Binder design against a universal stress protein from Paracoccaceae

Target sequence: MKHILCCVDGSEHADIALRAAIQLSAKLSADLSLLVVNVSFGRSPRGPQALIWTNDEAQAILDKACDVVARNGQKPALAGITVAREASTGIIDHALEHDIDAIVIGTGDKRGMSRLFLGSVAMDVANRAPCTVIVAR

Starting binder sequence: QDIFDILREKLRKLLKKSEISNYPGYARFAGEFQSENGRPIYVDVFLNKNTGELRIIIELVDDDGNELIIFMKLQRKDVDIELQ

Folding the sequences together gives this model.
Amino acid sequence: MKHILCCVDGSEHADIALRAAIQLSAKLSADLSLLVVNVSFGRSPRGPQALIWTNDEAQAILDKACDVVARNGQKPALAGITVAREASTGIIDHALEHDIDAIVIGTGDKRGMSRLFLGSVAMDVANRAPCTVIVAR
Amino acid sequence: QDIFDILREKLRKLLKKSEISNYPGYARFAGEFQSENGRPIYVDVFLNKNTGELRIIIELVDDDGNELIIFMKLQRKDVDIELQ
């Protein structure tokens, strides 16, 4: 395992995932990259698209994650923001583009009592990703 | 040693001696083993008999206390498994 991608969105679940990703990358001597997916929506693909975050909001989320990585004595190999209609698609496409070996994400569900009970983004990434997926909780 | 290399070797052992649940189109192997620190590691393996794809789900608590669910996709040839 050489390159880990951690996806962040400013939630507590993402913070748990980021901590796990930092510790895994250090133990495995892997590169760590960070991604924010700014989800787009609109009624028509050719019509106006709205984003769930402004550019400043998305950048602030990424900057906070980069600060956490820096406080742990590391530097992200890549740190970026991408736009996608679905968070899972944005994550998977980014992982393919950068030859990611493992994706680290949070559960997205506060009731995660069973290993089969995951949020829709985590489950979709786990099913569709071409690489190892690690869900931290 | 890389924790994923250790898991790969333990998966090989598990798959050789586990109870096999044999279904149309897939086989399932399940088991438990312990990390070096005595913590349980739970493993489910699903083999697609038509493609040779293994889907592996691992539940563990790592040395830093992180609760992890790990989803891996491998090919049967990569794990050196003999199926009956």

The structures and outcomes described here come from a structural model, so they are plausible predictions that no measurement has confirmed.

Trial 1. In the binder's fourth strand, Leu68 packs against target Ile134 and Ala136, and Ile69 pairs its backbone with target Val135. Binder Arg55 grazes target Asn127, while Asp44 has no steady contact. What do D44E, R55L, L68M and I69Y do together? Result: They are expected to hurt badly, and the starting design remains the baseline. No reliable binding arrangement emerges. Reshaping neighbouring side chains may disturb the strand pairing, but no single replacement can be blamed.

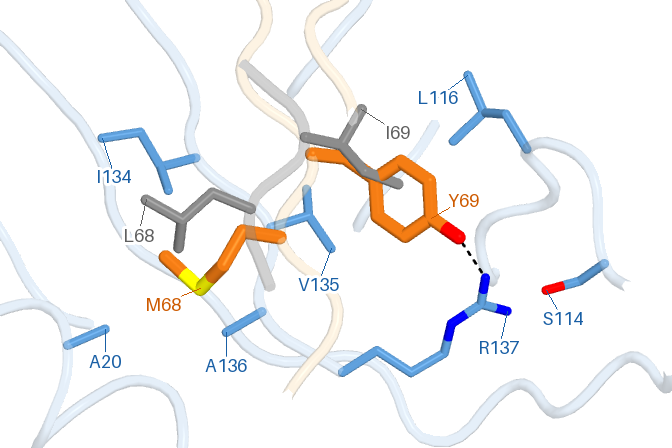
I69Y and L68M near target Ile134, Val135 and Ala136, with old side chains gray, new ones orange and target residues blue. These views use one predicted model apiece and draw its polar contacts as dashes; the text goes by what most predictions agree on, which may be fewer bonds.

Trial 2. Ile58, in the binder's third strand, makes no lasting contact with the target. How does I58S fare? Result: It is expected to help and joins the baseline. Ser58 has no steady contact either, but binder Phe4 now also packs against target Thr132, and binder Glu59 gains a salt bridge to target Arg137. The smaller side chain may let the binder settle differently.

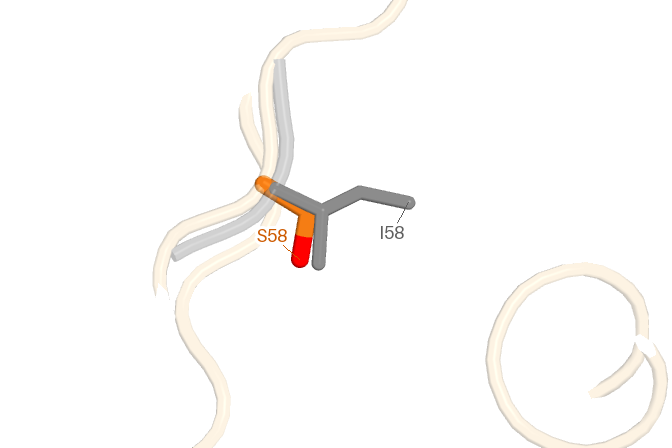
I58S, with no target residue close enough to draw.

Trial 3. Ile70, in the binder's fourth strand, rests against Ile134 in a target strand. What follows from I70M? Result: The replacement is expected to hurt greatly and is dropped. Met70 still reaches Ile134, but binder Phe4 loses target Thr132. Flexible methionine probably supports this hydrophobic cluster less well than isoleucine, whose branched shape also suits a strand.

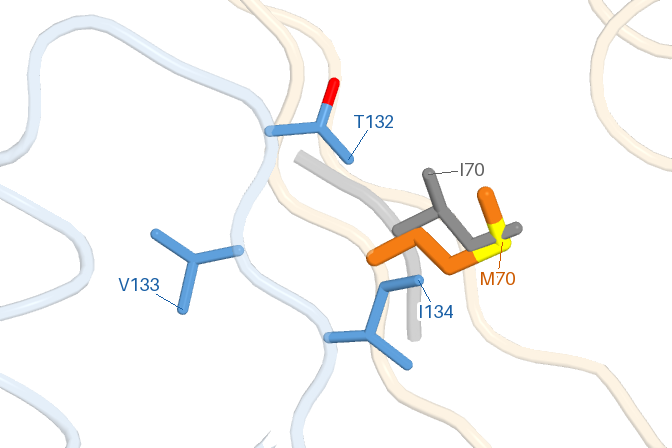
I70M beside target Thr132, Val133 and Ile134.

Trial 4. Phe4, in the binder's first helix, packs against target Met1, Leu28, Thr132 and Ile134. Binder Leu68 touches target Ile134 and Ala136, and binder Phe71 covers target Ala126, Val133 and Val135 while pairing its backbone with Val133. What about F4Y, L68F and F71V? Result: This set is expected to hurt severely and is discarded. The model cannot place the binder with confidence. All the new side chains are largely hydrophobic, which suggests that shape matters too.

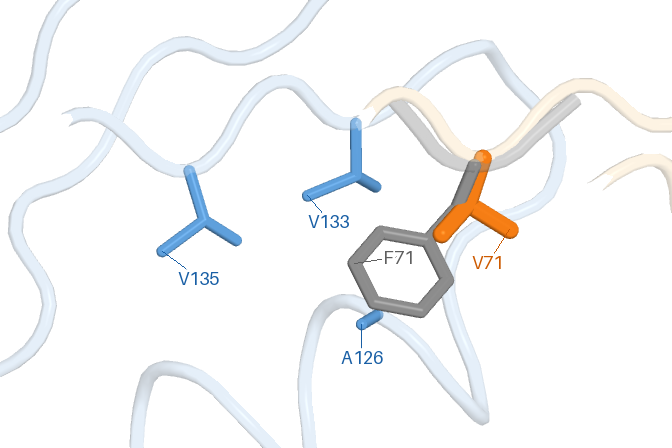
F71V with target Ala126, Val133 and Val135.

Trial 5. Asn66, in the binder's fourth strand, lies against a target helix, touching Ala20 and hydrogen bonding to Gln23. What is the effect of N66L? Result: It is expected to hurt, so Asn66 stays. Leu66 packs against both residues, and binder Asp62 gains a salt bridge to target Lys27, but the hydrogen bond disappears. Leucine's nonpolar side chain cannot make that bond, which likely explains the setback.

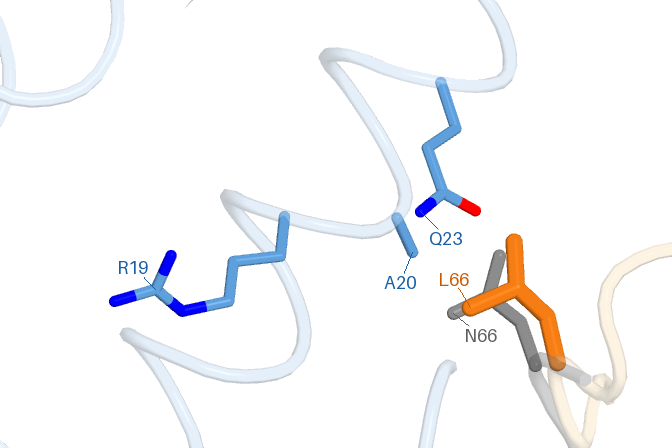
N66L beside target Arg19, Ala20 and Gln23.

Trial 6. Binder Glu67 meets target Arg137 through backbone pairing, packing and a salt bridge. Binder Leu68 and Ile70 both touch target Ile134, and binder Phe71 covers target Ala126, Val133 and Val135. How do E67L, L68Q, I70Q and F71L perform? Result: They are expected to hurt heavily, and none is kept. No dependable complex is predicted. Putting polar glutamines against hydrophobic Ile134 is one plausible cause.

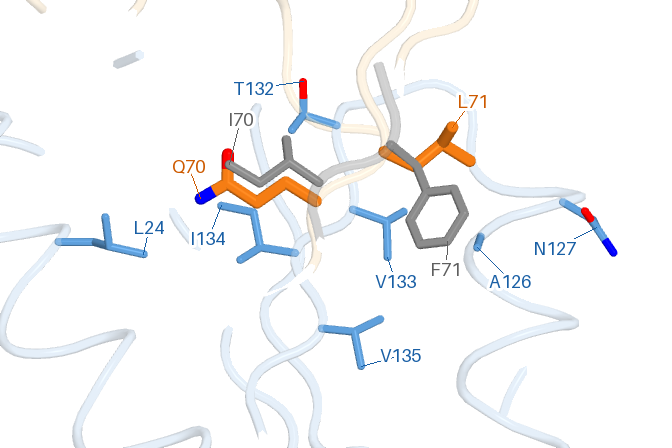
F71L and I70Q, laid onto the earlier design's pose, near target Ala126, Val133, Ile134 and Val135.

Trial 7. Binder Asn66 touches target Ala20 and hydrogen bonds to target Gln23. What happens with N66Q, which lengthens the side chain and keeps its amide? Result: The replacement is expected to hurt and is rejected. Gln66 still touches Ala20 but loses the hydrogen bond, and binder Asp64 stops packing against Gln23. Together with N66L, this suggests that the site needs both asparagine's polar group and its short reach.

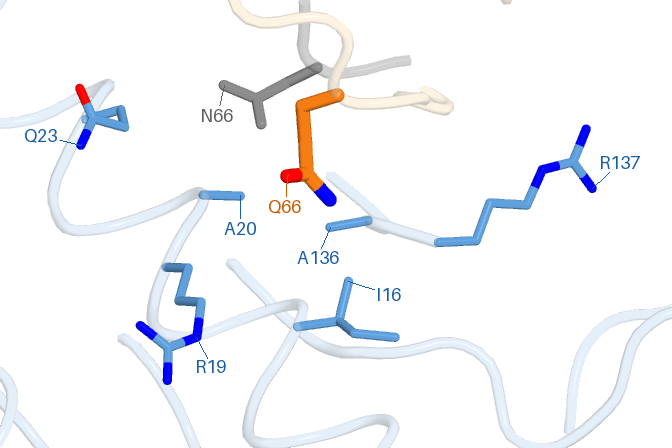
N66Q near target Arg19, Ala20 and Gln23.

Trial 8. Binder Lys13 sits in the first helix, Tyr26 in the first strand, and Lys17 and Arg76 in loops, all without steady target contact. What do K13E, K17H, Y26L and R76P bring? Result: Together they are expected to help, and all enter the baseline. The new residues make no steady contact either, so the interface does not explain the gain. Lower positive charge or a better supported fold might contribute.

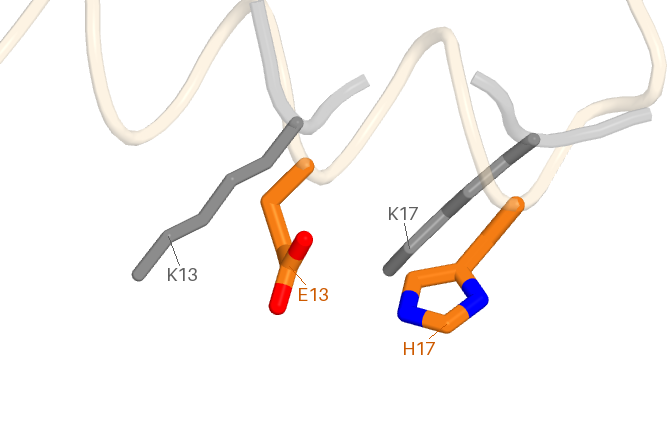
K13E and K17H, with no target residue within drawing range.

Trial 9. Ser18, in a binder loop, has no persistent partner on the target. Does S18A matter? Result: It is expected to make little difference, and the baseline keeps serine. Ala18 likewise has no partner, so the lost hydroxyl seems unimportant here.

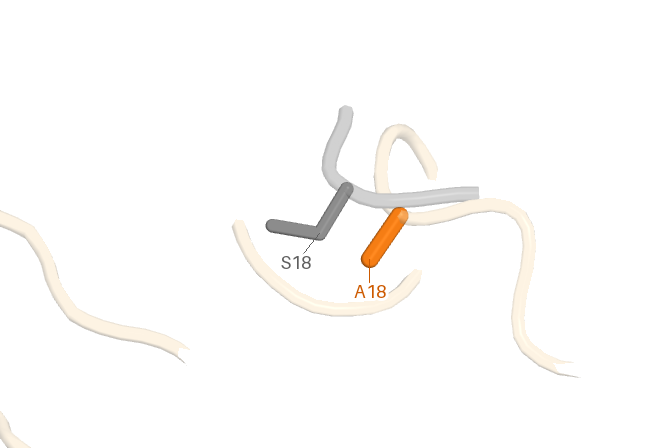
S18A, with no target residue near enough to show.

Trial 10. Binder Asp2 touches target Leu28, and binder Phe4 touches target Met1, Leu28, Thr132 and Ile134. Binder Arg55 hydrogen bonds to the backbone of target Asn127, while binder Phe71 covers target Leu118, Ala126, Val133 and Val135. What comes of D2Y, F4W, R55H and F71M? Result: The combination is expected to hurt sharply and is set aside. Tyr2 adds target Lys27, Trp4 trades Thr132 for target Leu24, and binder Lys73 gains a hydrogen bond to the Ala126 backbone. However, His55 loses its contact, and Met71 keeps the backbone pairing but loses Leu118 and Val135. Thinner coverage of that hydrophobic patch may outweigh the gains.

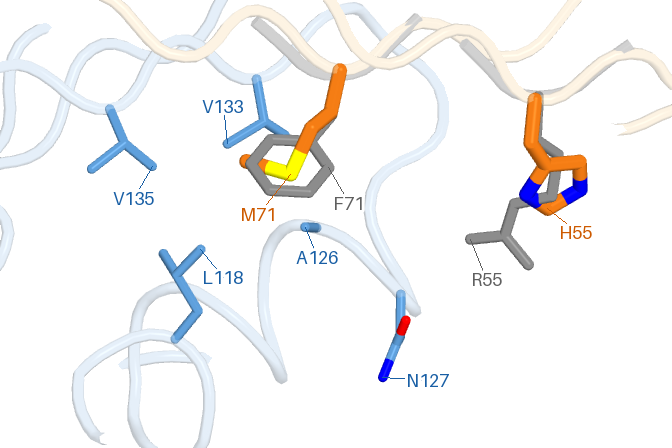
F71M and R55H near target Leu118, Ala126, Asn127, Val133 and Val135.

Trial 11. Asp64, in a binder loop, packs against target Gln23 and forms a salt bridge with target Lys27. Binder Glu67 engages target Arg137, and binder Leu68 and Ile70 share target Ile134. What is the forecast for D64S, E67N, L68A and I70E? Result: They are expected to hurt a great deal, leaving the baseline unchanged. The binder's placement becomes uncertain. Lost charge pairs, a shrunken side chain at 68 and a charge beside Ile134 could each contribute.

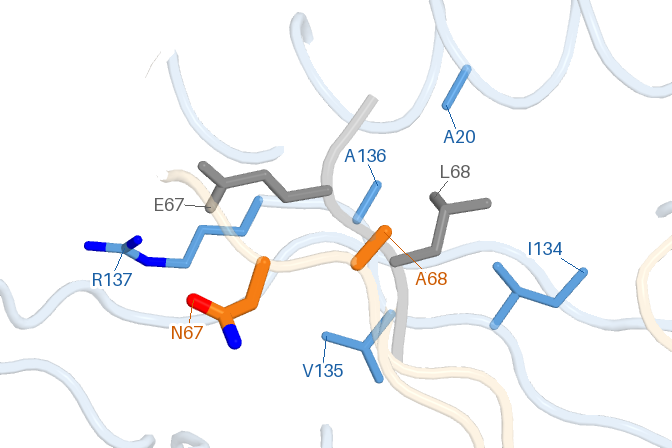
E67N and L68A, overlaid on the earlier design's pose, near target Ile134, Ala136 and Arg137.

Trial 12. Binder Glu67 has backbone and side-chain contacts with target Arg137, including a salt bridge. Binder Ile69 pairs with the backbone of target Val135, and binder Leu47 has no steady contact. How do L47K, E67S and I69V compare with the baseline? Result: They are expected to have little net effect and are not adopted. Both backbone pairings survive, Ser67 hydrogen bonds to Arg137, Val69 packs against it, and Lys47 stays out of contact. The salt bridge appears replaceable in this setting.

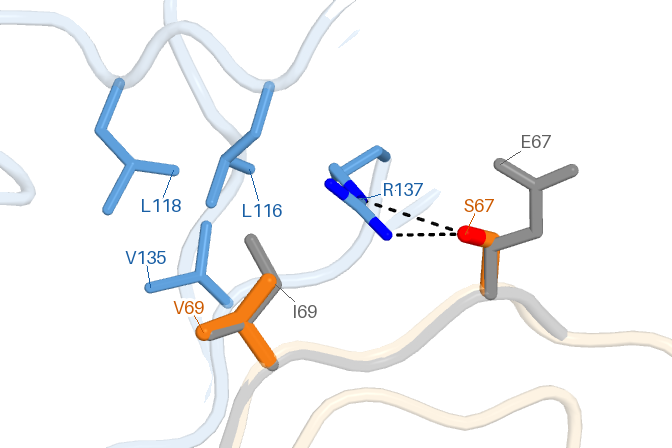
I69V and E67S near target Leu118, Val135 and Arg137.

Trial 13. Binder Arg8 in the first helix, Asn22 in a loop and Tyr42 in the second strand all lack steady target contacts. What do R8K, N22D and Y42L do? Result: The group is expected to help and is carried forward. Only Leu42 reaches the target, brushing Arg115 in a loop, while binder Met72 stops packing against target Thr132. These small shifts do not account for the improvement.

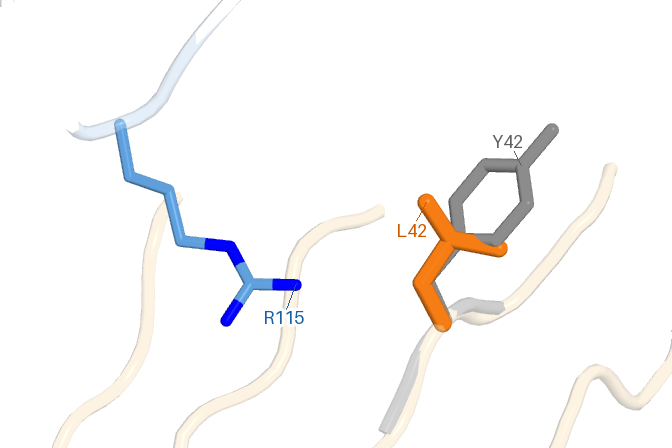
Y42L beside target Arg115.

Trial 14. Binder Lys10 in the first helix, Ile20 in a loop and Ser58 in the third strand have no lasting hold on the target. What follows from K10Y, I20S and S58V? Result: They are expected to hurt considerably and are dropped. None gains a contact, yet binder Asp2 loses target Leu28 and binder Phe4 loses target Ile134. The binder's first helix may have shifted. Valine also restores isoleucine-like branching at 58, though its effect is not isolated.

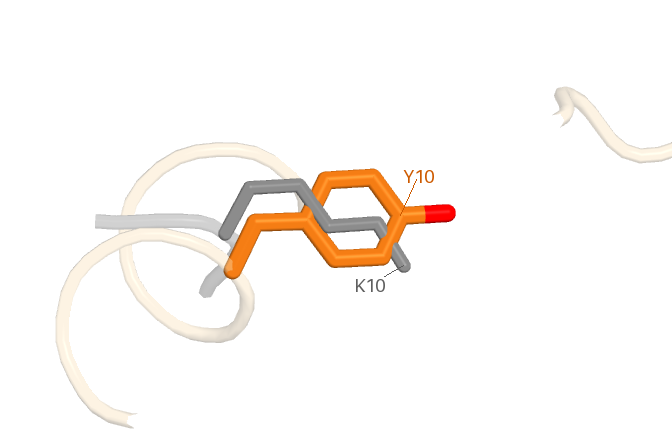
K10Y, with no target residue close enough to appear.

Trial 15. Binder Asp44 and Asp64 form salt bridges with target Arg115 and Lys27, respectively. Binder Leu68 touches target Ile134 and Ala136, and binder Phe71 covers target Leu118, Ala126, Val133 and Val135. How do D44E, D64E, L68Q and F71Y fare? Result: The set is expected to hurt badly and is not retained. The model finds no convincing fit. Both negative charges remain, so suspicion falls on their longer reach or on the polar groups added at hydrophobic sites.

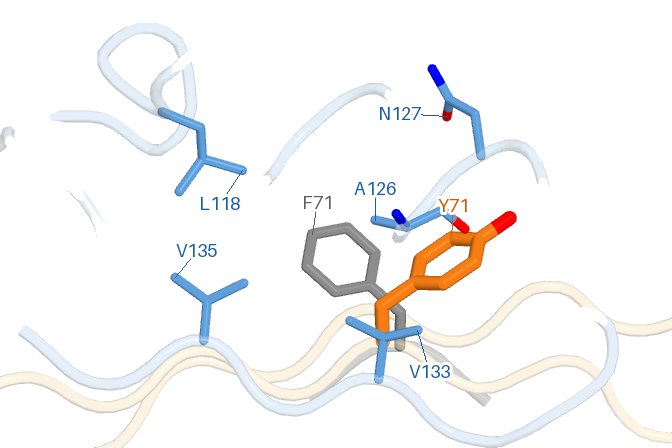
F71Y, placed on the earlier design's pose, near target Leu118, Ala126, Val133 and Val135.

Trial 16. Binder Phe4 and Leu68 both pack against target Ile134, binder Phe71 lies over the patch around target Val133, and binder Asp44 forms a salt bridge with target Arg115. What about F4K, D44P, L68A and F71Q? Result: These are expected to hurt severely, and the baseline stands. No trustworthy binding geometry is found. The replacements strip away hydrophobic surface, and proline may also distort the binder's second strand.

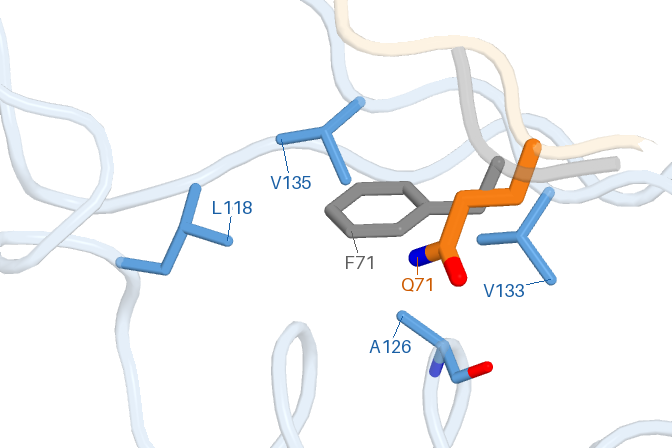
F71Q, superimposed on the earlier design's pose, beside target Leu118, Ala126, Val133 and Val135.

Trial 17. Binder Glu67 and Ile69 pair with the target backbone and pack against target Arg137. Binder Leu68 touches target Ile134 and Ala136, and binder Met72 grazes target Thr132. What do E67I, L68M, I69T and M72W produce? Result: They are expected to hurt greatly and are discarded. The backbone pairing holds, Ile67 still packs against Arg137, Thr69 hydrogen bonds to it, and Trp72 only grazes Thr132. Met68, however, trades Ala136 for target Leu24. Binder Asp64 loses target Gln23 and Lys27, and binder Asn66 loses target Ala20, suggesting that strand pairing cannot make up for a poorer fit against the helix.

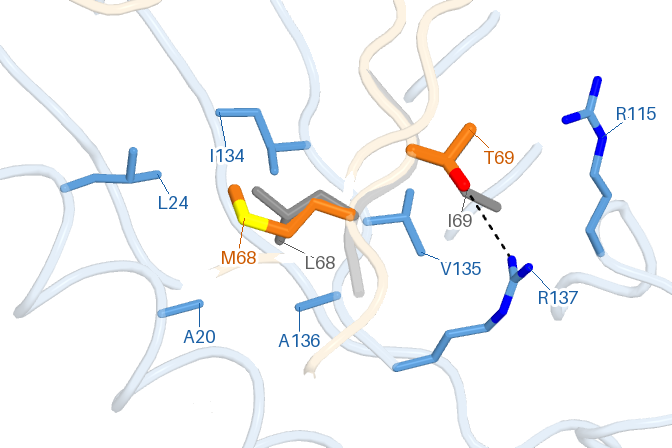
I69T and L68M near target Leu24, Ile134, Val135, Ala136 and Arg137.

Trial 18. Binder Phe4 contacts target Met1, Leu28, Thr132 and Ile134, binder Ile70 also touches Ile134, and binder Arg55 brushes target Asn127. What is the effect of F4W, R55F and I70T? Result: This combination is expected to hurt heavily and is rejected. The predicted complex is unreliable. A larger ring and a smaller, more polar threonine may both fit poorly around Ile134.

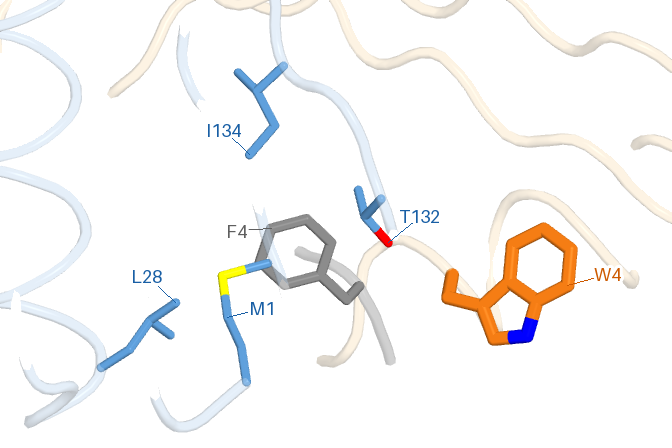
F4W among target Met1, Leu28, Thr132 and Ile134.

Trial 19. In the current baseline, binder Glu67 pairs with the backbone of target Arg137 and packs against that residue. What does E67S do alone? Result: It is expected to be roughly neutral, so glutamate stays. Ser67 preserves both interactions, which suggests that the negative charge is dispensable here.

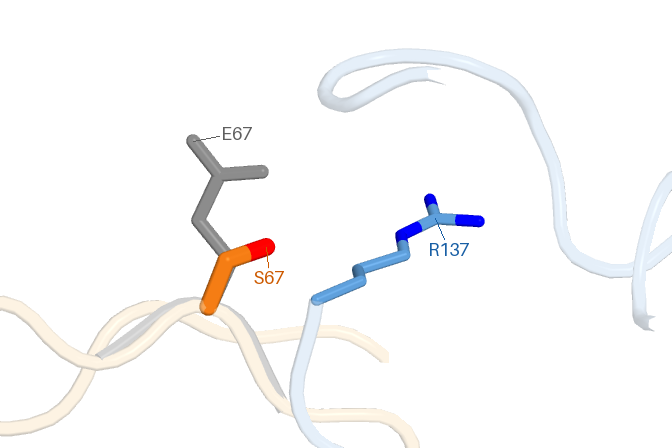
E67S beside target Arg137.

The best design is the baseline from trial 13, carrying R8K, K13E, K17H, N22D, Y26L, Y42L, I58S and R76P. It is expected to be far better than the start, and its interface is modelled with confidence.

Final binder sequence: QDIFDILKEKLRELLKHSEISDYPGLARFAGEFQSENGRPILVDVFLNKNTGELRIISELVDDDGNELIIFMKLQPKDVDIELQ

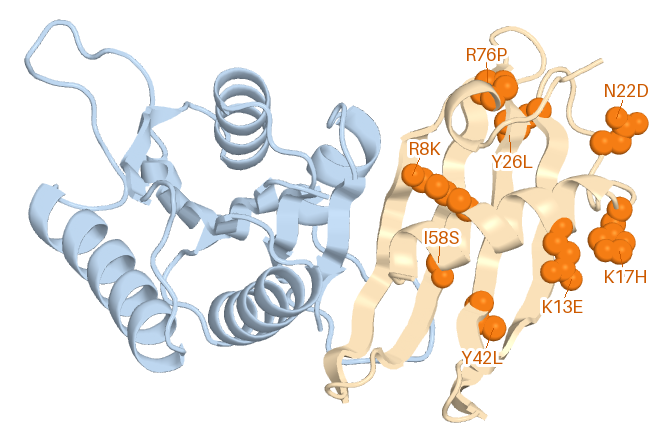
The final complex, with the target pale blue, the binder pale orange and side chains that differ from the start as orange spheres.

The predictions favor a binder strand that pairs with the target's last strand and its end, joining the backbones of binder positions 67, 69 and 71 to target Arg137, Val135 and Val133. Position 67 accepts serine, and 69 appears to accept valine. The hydrophobic contacts look less forgiving: binder Phe4, Leu68 and Ile70 surround target Ile134, and binder Phe71 covers target Leu118, Ala126, Val133 and Val135. Every variant altering these binder residues is predicted to be far worse, although only Ile70 is tested alone.

Around this core, the predictions favor a short amide at binder position 66 for target Gln23. The best design also sets binder Asp44, Glu59 and Asp64 against target Arg115, Arg137 and Lys27, respectively, and binder Lys73 hydrogen bonds to the backbone of target Asn127 and Ala129, though none of these is tested separately. All the predicted gains come from positions with little or no target contact, including serine at 58, yet such positions can also do harm. The predictions argue against resizing the hydrophobic anchors, making them polar or charged, and giving up the hydrogen bond from binder Asn66.